# Nanobody mutations against a Chryseobacterium NIPSNAP family protein

The target was a NIPSNAP family protein from Chryseobacterium. The site combined a helical surface, rich in lysine and hydrophobic side chains, with neighbouring strands and loops.

Target sequence: MYEIPKENKQVFLDRFRDHALRIMKKYGFTIVSIWESEFKDKTEFVYLLEWKDEATMKTAWEGFMADQEWKEIKARTARQYGNFVNEIEDRTLKLTGFSPEKKLLK

Starting nanobody: QVQLQESGGGLVQAGGSLRLSCAASGRTSRIKSVGWFRQAPGKEREFVATVVLFPDLKVYADFVKGRFTLSRDNAKNMVYLQMNSLKPEDTAVYYCGAARDPVFDDDEVLYDYWGQGTQVTVSS

A model of the two together, with the target as the first chain:
């Protein structure tokens, strides 16, 4: 989950839509869904990933974060707009046996 | 608001060791990466190492060659740089930087908060 200042919302969303999604798929990310929410003067941006195990997740994040195209895009947006992500929250979730859906995709 | 304070610098003989500490205070839940940079007199600031706190990924500059190791104590909001086999060319002011967005890179523009630096001097 990302907390973004309202004035930088569109820059963040455009970067994610146009670049991050494509590059993440290159490194084997499985994105279940993407949401945004407005609360008070803040935009929250949330996406849910599905992983086989922690080692697969770590390898994928390492590849994505090291990707040269992604690094250049992040540096370019930082130079032009500053660093505009206020807060990030990461959580590892475990699907319960009583969940209505036993499988997150399809 | 995040404040960073380096400590652990000093004078050491070549071949010796030092452990630098970066203490974070304030809204430390915002910190997603902590990096170390150094600057010798008359030189540009140089990347040393960084850790992405989740999922715990570390990157080291090539000149480190296994001599320096990052570690951390999450309960104390501390990141450490263990420096072994120190050389006179390691003499510099060492700075820690912290980023609100994960940084897996040597680009200092991506760090939001900086400490004031700690001097490391390695005598021959």
């Amino acid at each position: 989950m990302y907390e973004i200042p309202k004035e930088n919302k569109q820059v963040f969303l455009d970067r994610f839509r146009d670049h991050a999604l494509r590059i993440m798929k290159k490194y084997g990310f499985t994105i279940v869904s993407i949401w945004e929410s407005e609360f008070k003067d803040k935009t929250e941006f949330v996406y849910l990933l599905e992983w086989k195990d922690e080692a697969t997740m770590k390898t994928a994040w390492e590849g994505f974060m090291a990707d040269q195209e992604w690094k250049e895009i992040k540096a370019r947006t930082a130079r032009q707009y500053g660093n505009f992500v206020n807060e990030i929250e990461d959580r590892t979730l475990k699907l319960t046996g009583f969940s209505p859906e036993k499988k997150l995709l399809k | 608001q995040v404040q960073l304070q380096e400590s652990g610098g000093g004078l050491v003989q070549a071949g010796g060791s030092l452990r630098l500490s970066c203490a974070a205070s304030g809204r430390t839940s915002r910190i997603k990466s902590v990096g170390w940079f150094r600057q010798a007199p008359g030189k540009e600031r140089e990347f040393v190492a960084t850790v992405v706190l989740f999922p715990d990924l570390k990157v080291y500059a090539d000149f480190v060659k296994g001599r320096f190791t990052l570690s951390r104590d999450n309960a104390k909001n501390m990141v450490y740089l263990q420096m072994n086999s120190l050389k006179p060319e390691d003499t510099a002011v060492y700075y820690c930087g912290a980023a609100r967005d994960p940084v897996f890179d040597d680009d200092e523009v991506l760090y939001d908060y900086w400490g004031q630096g700690t001097q490391v001097t390695v005598s021959s």

Residues are numbered sequentially along each chain, not by an antibody scheme. All structures and outcomes were computed, and nothing was measured at the bench.

Initially, the binder's CDR1 met target Glu87 and Ile88, CDR2 lay along the helix around Trp61, and CDR3 reached from Met65 to the Asn83 loop. Each trial modified the best design so far, called the reference, and was judged against it.

## 1. F104G

The CDR3 mutation F104G was predicted to stabilize the complex. Phenylalanine had rested against target Glu62, Met65 and Ala66, whereas glycine made a backbone hydrogen bond to target Lys71. Added flexibility may have let the loop settle better, though CDR2 contacts also shifted. This design became the reference.

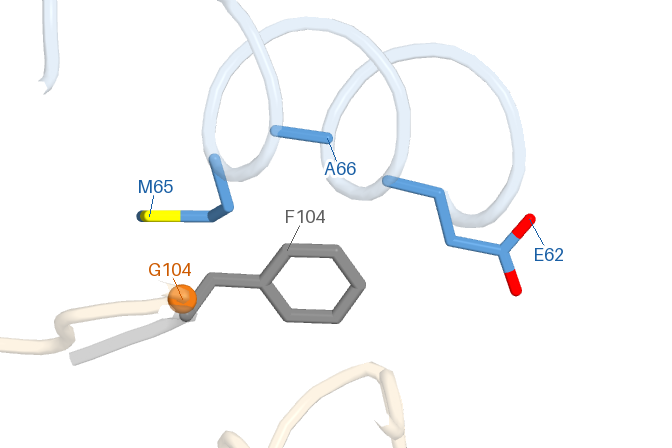
F104G with target Glu62, Met65 and Ala66, showing the old side chain in gray, the new in orange and target residues in blue. The close-ups each come from a single predicted structure, whose polar contacts are dashed; only those that persist from model to model count as bonds in the text.

## 2. D112K

Computed binding went down with D112K in CDR3, and it was dropped. Aspartate had touched and hydrogen-bonded to target Asn83, while lysine found no lasting partner. Binder Arg100 also lost its hydrogen bond to target Asn86, suggesting that the aspartate helped position the loop.

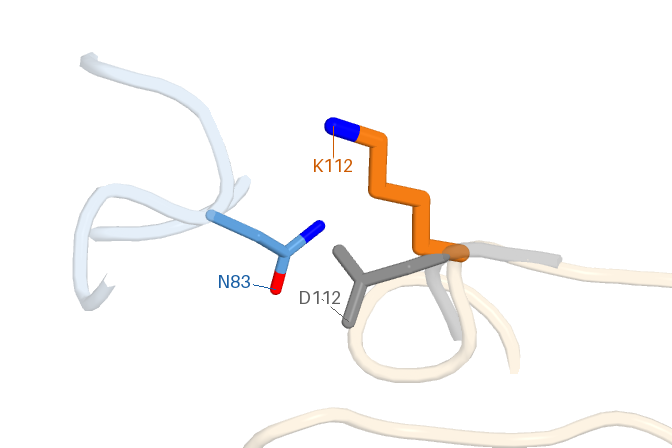
D112K beside target Asn83.

## 3. L57I

L57I in CDR2 gave a poorer predicted binder, so the reference stood. Leucine had contacted target Glu62, Met65 and Ala66; isoleucine, which branches nearer the backbone, met Trp61 and Glu62. Nearby contacts were both gained and lost, leaving no clear cause.

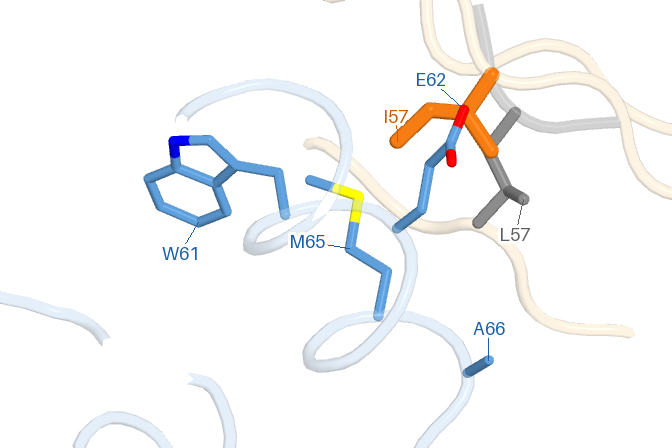
L57I with target Trp61, Glu62, Met65 and Ala66.

## 4. R100K and D107F

Together, R100K and D107F in CDR3 left computed binding about level. Arginine's hydrogen bonds to target Asn83 and Asn86 gave way to glancing contacts from lysine. Position 107 traded a salt bridge with target Arg79 for wider packing on Lys71, Glu72 and Ala75. Gains and losses may have cancelled, and neither mutation was kept.

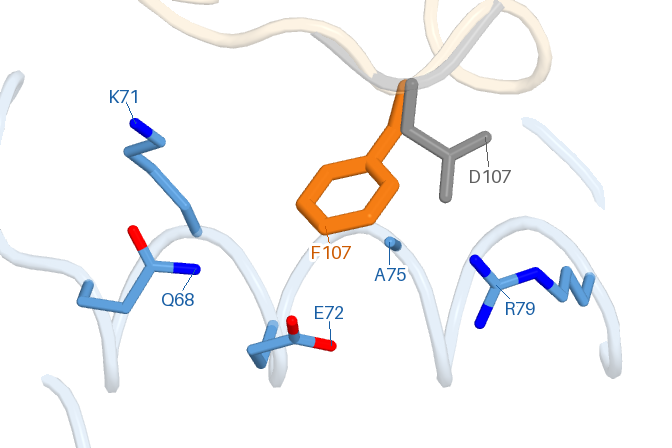
D107F with target Gln68, Lys71, Glu72, Ala75 and Arg79.

## 5. L57I and P102Y

Pairing L57I with P102Y in CDR3 produced a better predicted binder, and both were carried forward. Tyrosine kept proline's contacts with target Met65 and Ile88, lost the backbone hydrogen bond to Lys74, and reached Asp90 with a new hydrogen bond. Isoleucine lay against target Trp61, Glu62 and Met65. Since L57I alone had been unfavorable, the gain appeared to come from tyrosine, perhaps through its polar tip.

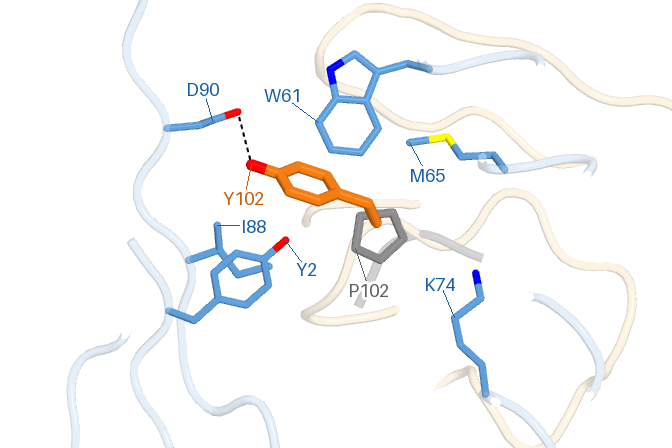
P102Y among target Tyr2, Trp61, Met65, Lys74, Ile88 and Asp90.

## 6. V52Y and D101V

V52Y in CDR2 with D101V in CDR3 was predicted to destabilize the complex severely, and both were discarded. In the reference, binder Val52 touched target Met65, and binder Asp101 touched target Val85 and Ile88. The mutant could not be placed reliably on the target, so its contacts offered no explanation, and neither mutation could be singled out.

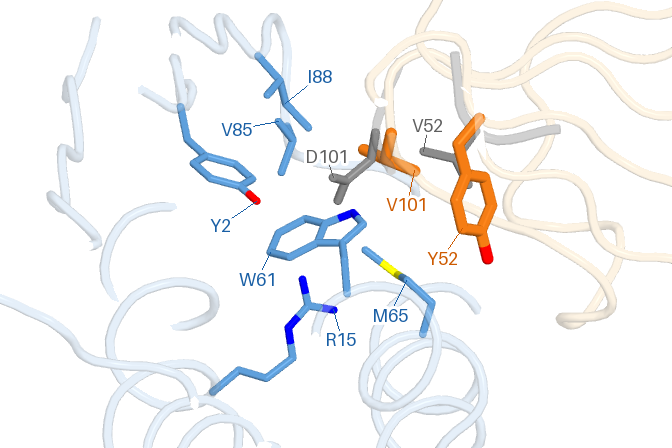
V52Y and D101V with target Arg15, Trp61, Met65, Val85 and Ile88.

## 7. K58I

K58I in CDR2 made little difference to computed binding and was not retained. Neither lysine nor isoleucine at this binder position engaged the target consistently, which fitted the neutral result.

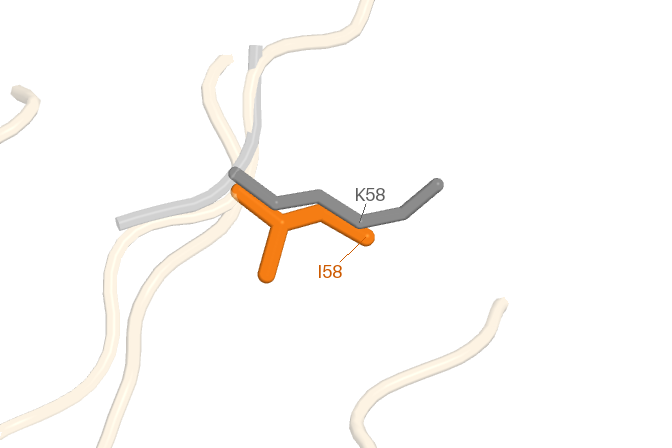
K58I, with no target residue near enough to draw.

## 8. L110R

With L110R in CDR3, computed binding fell, and leucine stayed. Both side chains lay against target Lys74, but arginine brought a second positive charge close to it. The salt bridge from binder Asp107 to target Arg79 also disappeared. Repulsion plausibly outweighed the new backbone hydrogen bond to target Asn83.

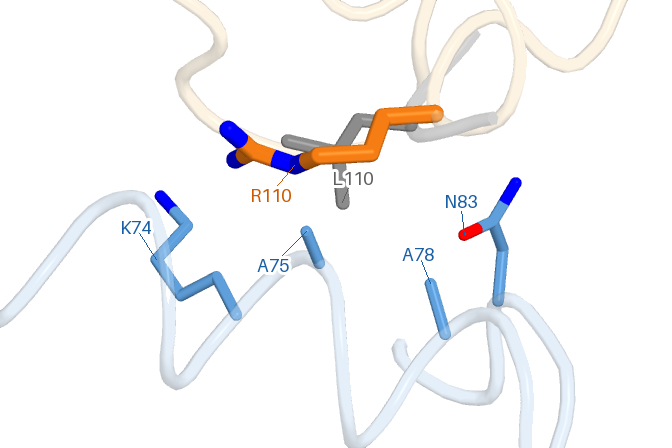
L110R with target Lys74, Ala75, Ala78 and Asn83.

## 9. V109Y

The CDR3 mutant V109Y was a poorer predicted binder and was set aside. Valine had nestled against target Ala75, Ala78 and Arg79. Tyrosine preserved the backbone hydrogen bond to target Asn83 but lost Ala75, while binder Leu110 came off target Lys74. The ring may have been too bulky for this patch.

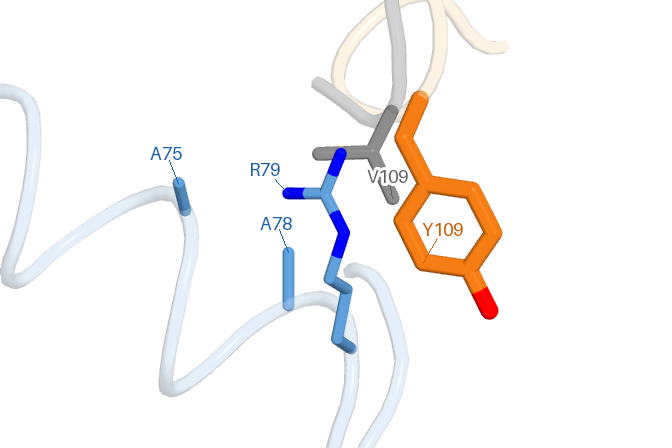
V109Y against target Ala75, Ala78 and Arg79.

## 10. R100Y and Y102W

Computed binding dropped sharply when R100Y and Y102W were combined in CDR3. Position 100 lost its hydrogen bonds to target Asn86 and the backbone of Asn83 and Val85, with tyrosine only grazing the surface. Tryptophan at 102 added contact with target Trp61 and a backbone hydrogen bond to Lys74, but no longer hydrogen-bonded to Asp90. Either mutation could have contributed, and neither was kept.

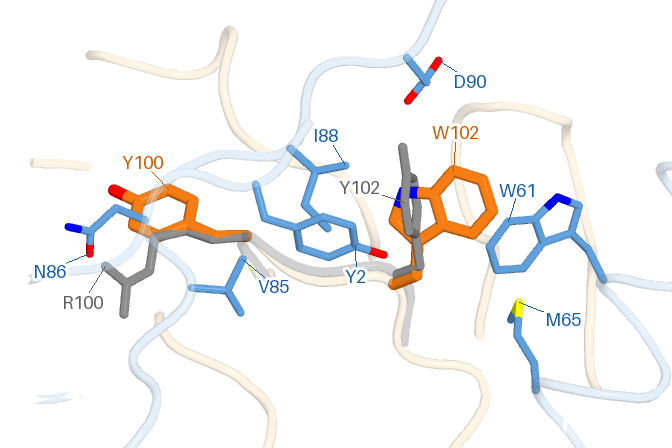
R100Y and Y102W with target Trp61, Met65, Val85, Asn86, Ile88 and Asp90.

## 11. Y102R

Y102R raised computed binding and became the reference. Tyrosine had touched target Met65 and Ile88 and hydrogen-bonded to Asp90. Arginine formed a salt bridge with Asp90, hydrogen-bonded to target Tyr2 and lay against Trp61. A long chain with a positive tip seemed to suit this mix of aromatic and acidic residues. Further along CDR3, binder Asp105 switched its salt bridge from target Lys74 to Lys71, and binder Asp106 took over Lys74.

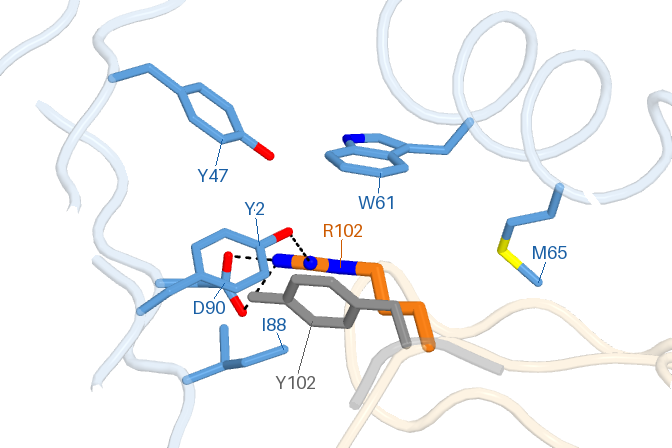
Y102R among target Tyr2, Tyr47, Trp61, Met65, Ile88 and Asp90.

## 12. I57L

The CDR2 reversion I57L left predicted stability essentially unchanged, so isoleucine remained. Both isomers contacted target Lys58, Trp61 and Glu62. The preference for leucine in trial 3 therefore seemed to depend on the surrounding design.

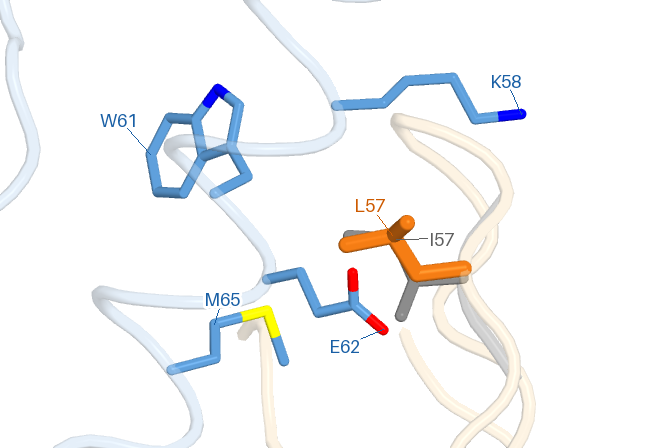
I57L with target Lys58, Trp61, Glu62 and Met65.

## 13. V109A

V109A in CDR3 was predicted to destabilize the complex and was rejected. Alanine held the backbone hydrogen bond to target Asn83 but gave up valine's packing against Ala75, Ala78 and Arg79. Alongside trial 9, this suggested a patch best filled by a medium-sized side chain.

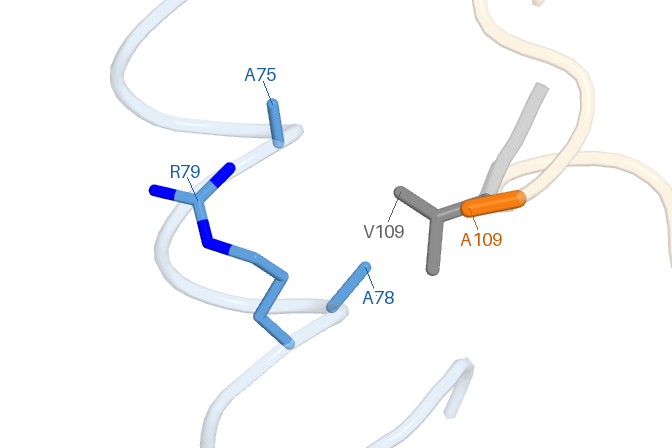
V109A against target Ala75, Ala78 and Arg79.

## 14. Y111F

Removing a CDR3 hydroxyl through Y111F made a poorer predicted binder, and tyrosine was retained. Both rings merely brushed target Asn83, so the contacts did not account for the decline.

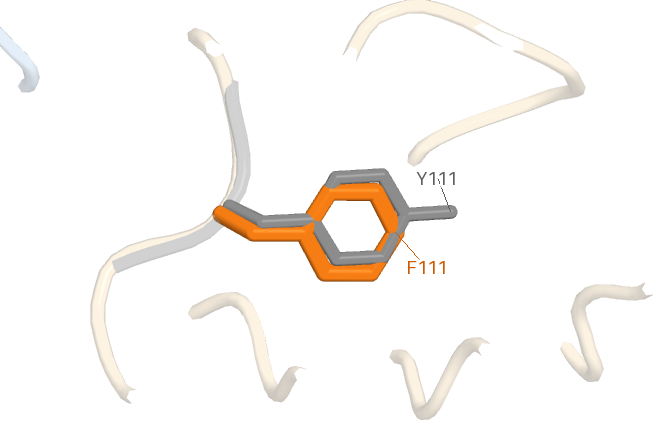
Y111F, with no target residue within drawing distance.

## 15. R102I

R102I sent computed binding far down, and the reference was unchanged. Isoleucine touched target Trp61 and Met65 but could not replace arginine's bonds to Tyr2 and Asp90. The lysine pairings that binder Asp105 and Asp106 had acquired in trial 11 were also lost. Hydrophobic contact alone appeared to be a poor substitute.

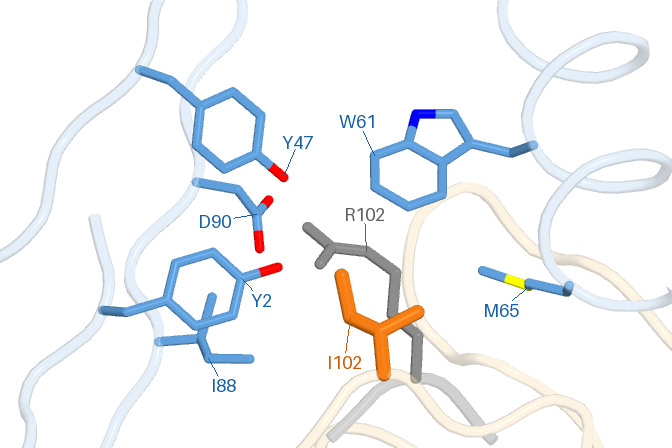
R102I among target Tyr2, Tyr47, Trp61, Met65, Ile88 and Asp90.

## 16. R102F

R102F was predicted to destabilize the complex strongly, so arginine stayed. Phenylalanine reached target Met65, Ile88 and Asp90, as tyrosine had, but offered neither a charge for Asp90 nor a hydrogen bond for Tyr2. Binder Asp105 again lost its salt bridge to target Lys71. Arginine's advantage thus probably lay in its polar end more than its size.

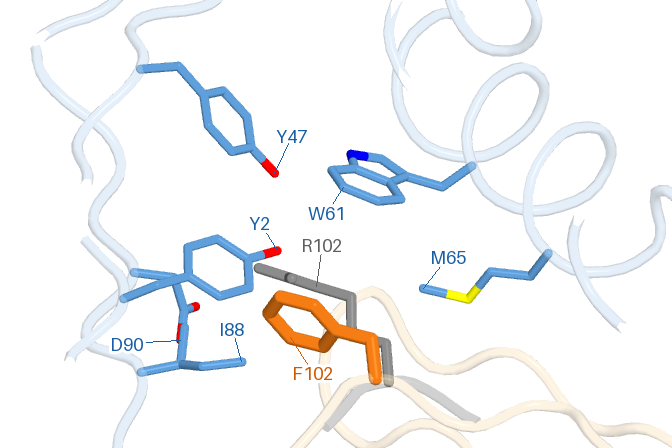
R102F among target Tyr2, Tyr47, Trp61, Met65, Ile88 and Asp90.

## Final design

The best design came from trial 11. Carrying L57I, P102R and F104G, it was a far better predicted binder than the starting nanobody, with a confidently modelled interface.

Final sequence: QVQLQESGGGLVQAGGSLRLSCAASGRTSRIKSVGWFRQAPGKEREFVATVVLFPDIKVYADFVKGRFTLSRDNAKNMVYLQMNSLKPEDTAVYYCGAARDRVGDDDEVLYDYWGQGTQVTVSS

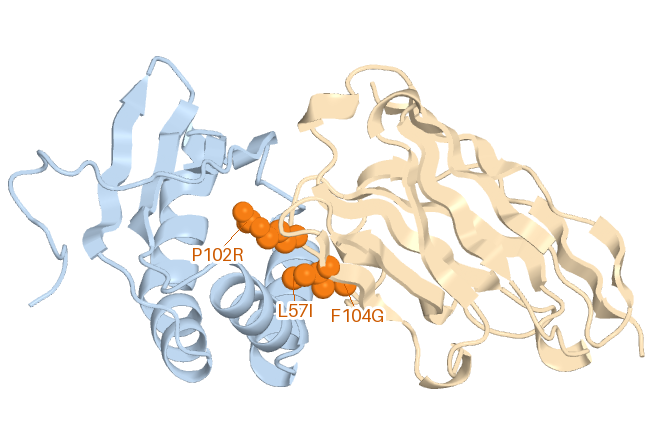
The final complex, with the target pale blue, the binder pale orange and side chains that differ from the start as orange spheres.

## What this target wants from a binder

The predictions most clearly favored arginine at binder position 102, where it joined target Asp90, Tyr2 and Trp61. Tyrosine did less well there, and isoleucine and phenylalanine much less. They also favored glycine over phenylalanine at 104, a medium-sized valine at 109 against the target helix, aspartate at 112 facing target Asn83 and, for unclear reasons, tyrosine at 111.

In the final model, binder Asp105, Asp106 and Asp107 matched target Lys71, Lys74 and Arg79, while binder Arg100 hydrogen-bonded to target Asn83, Val85 and Asn86. Hydrophobic CDR2 residues covered the helix around target Trp61, with leucine or isoleucine serving about equally at 57. Apart from 57, none of these binder positions was mutated alone, so their individual importance remained uncertain.

The predictions argued against putting positive charge beside target Lys74, swapping binder Val109 for something much larger or smaller, and presenting a purely hydrophobic side chain to target Asp90 from position 102.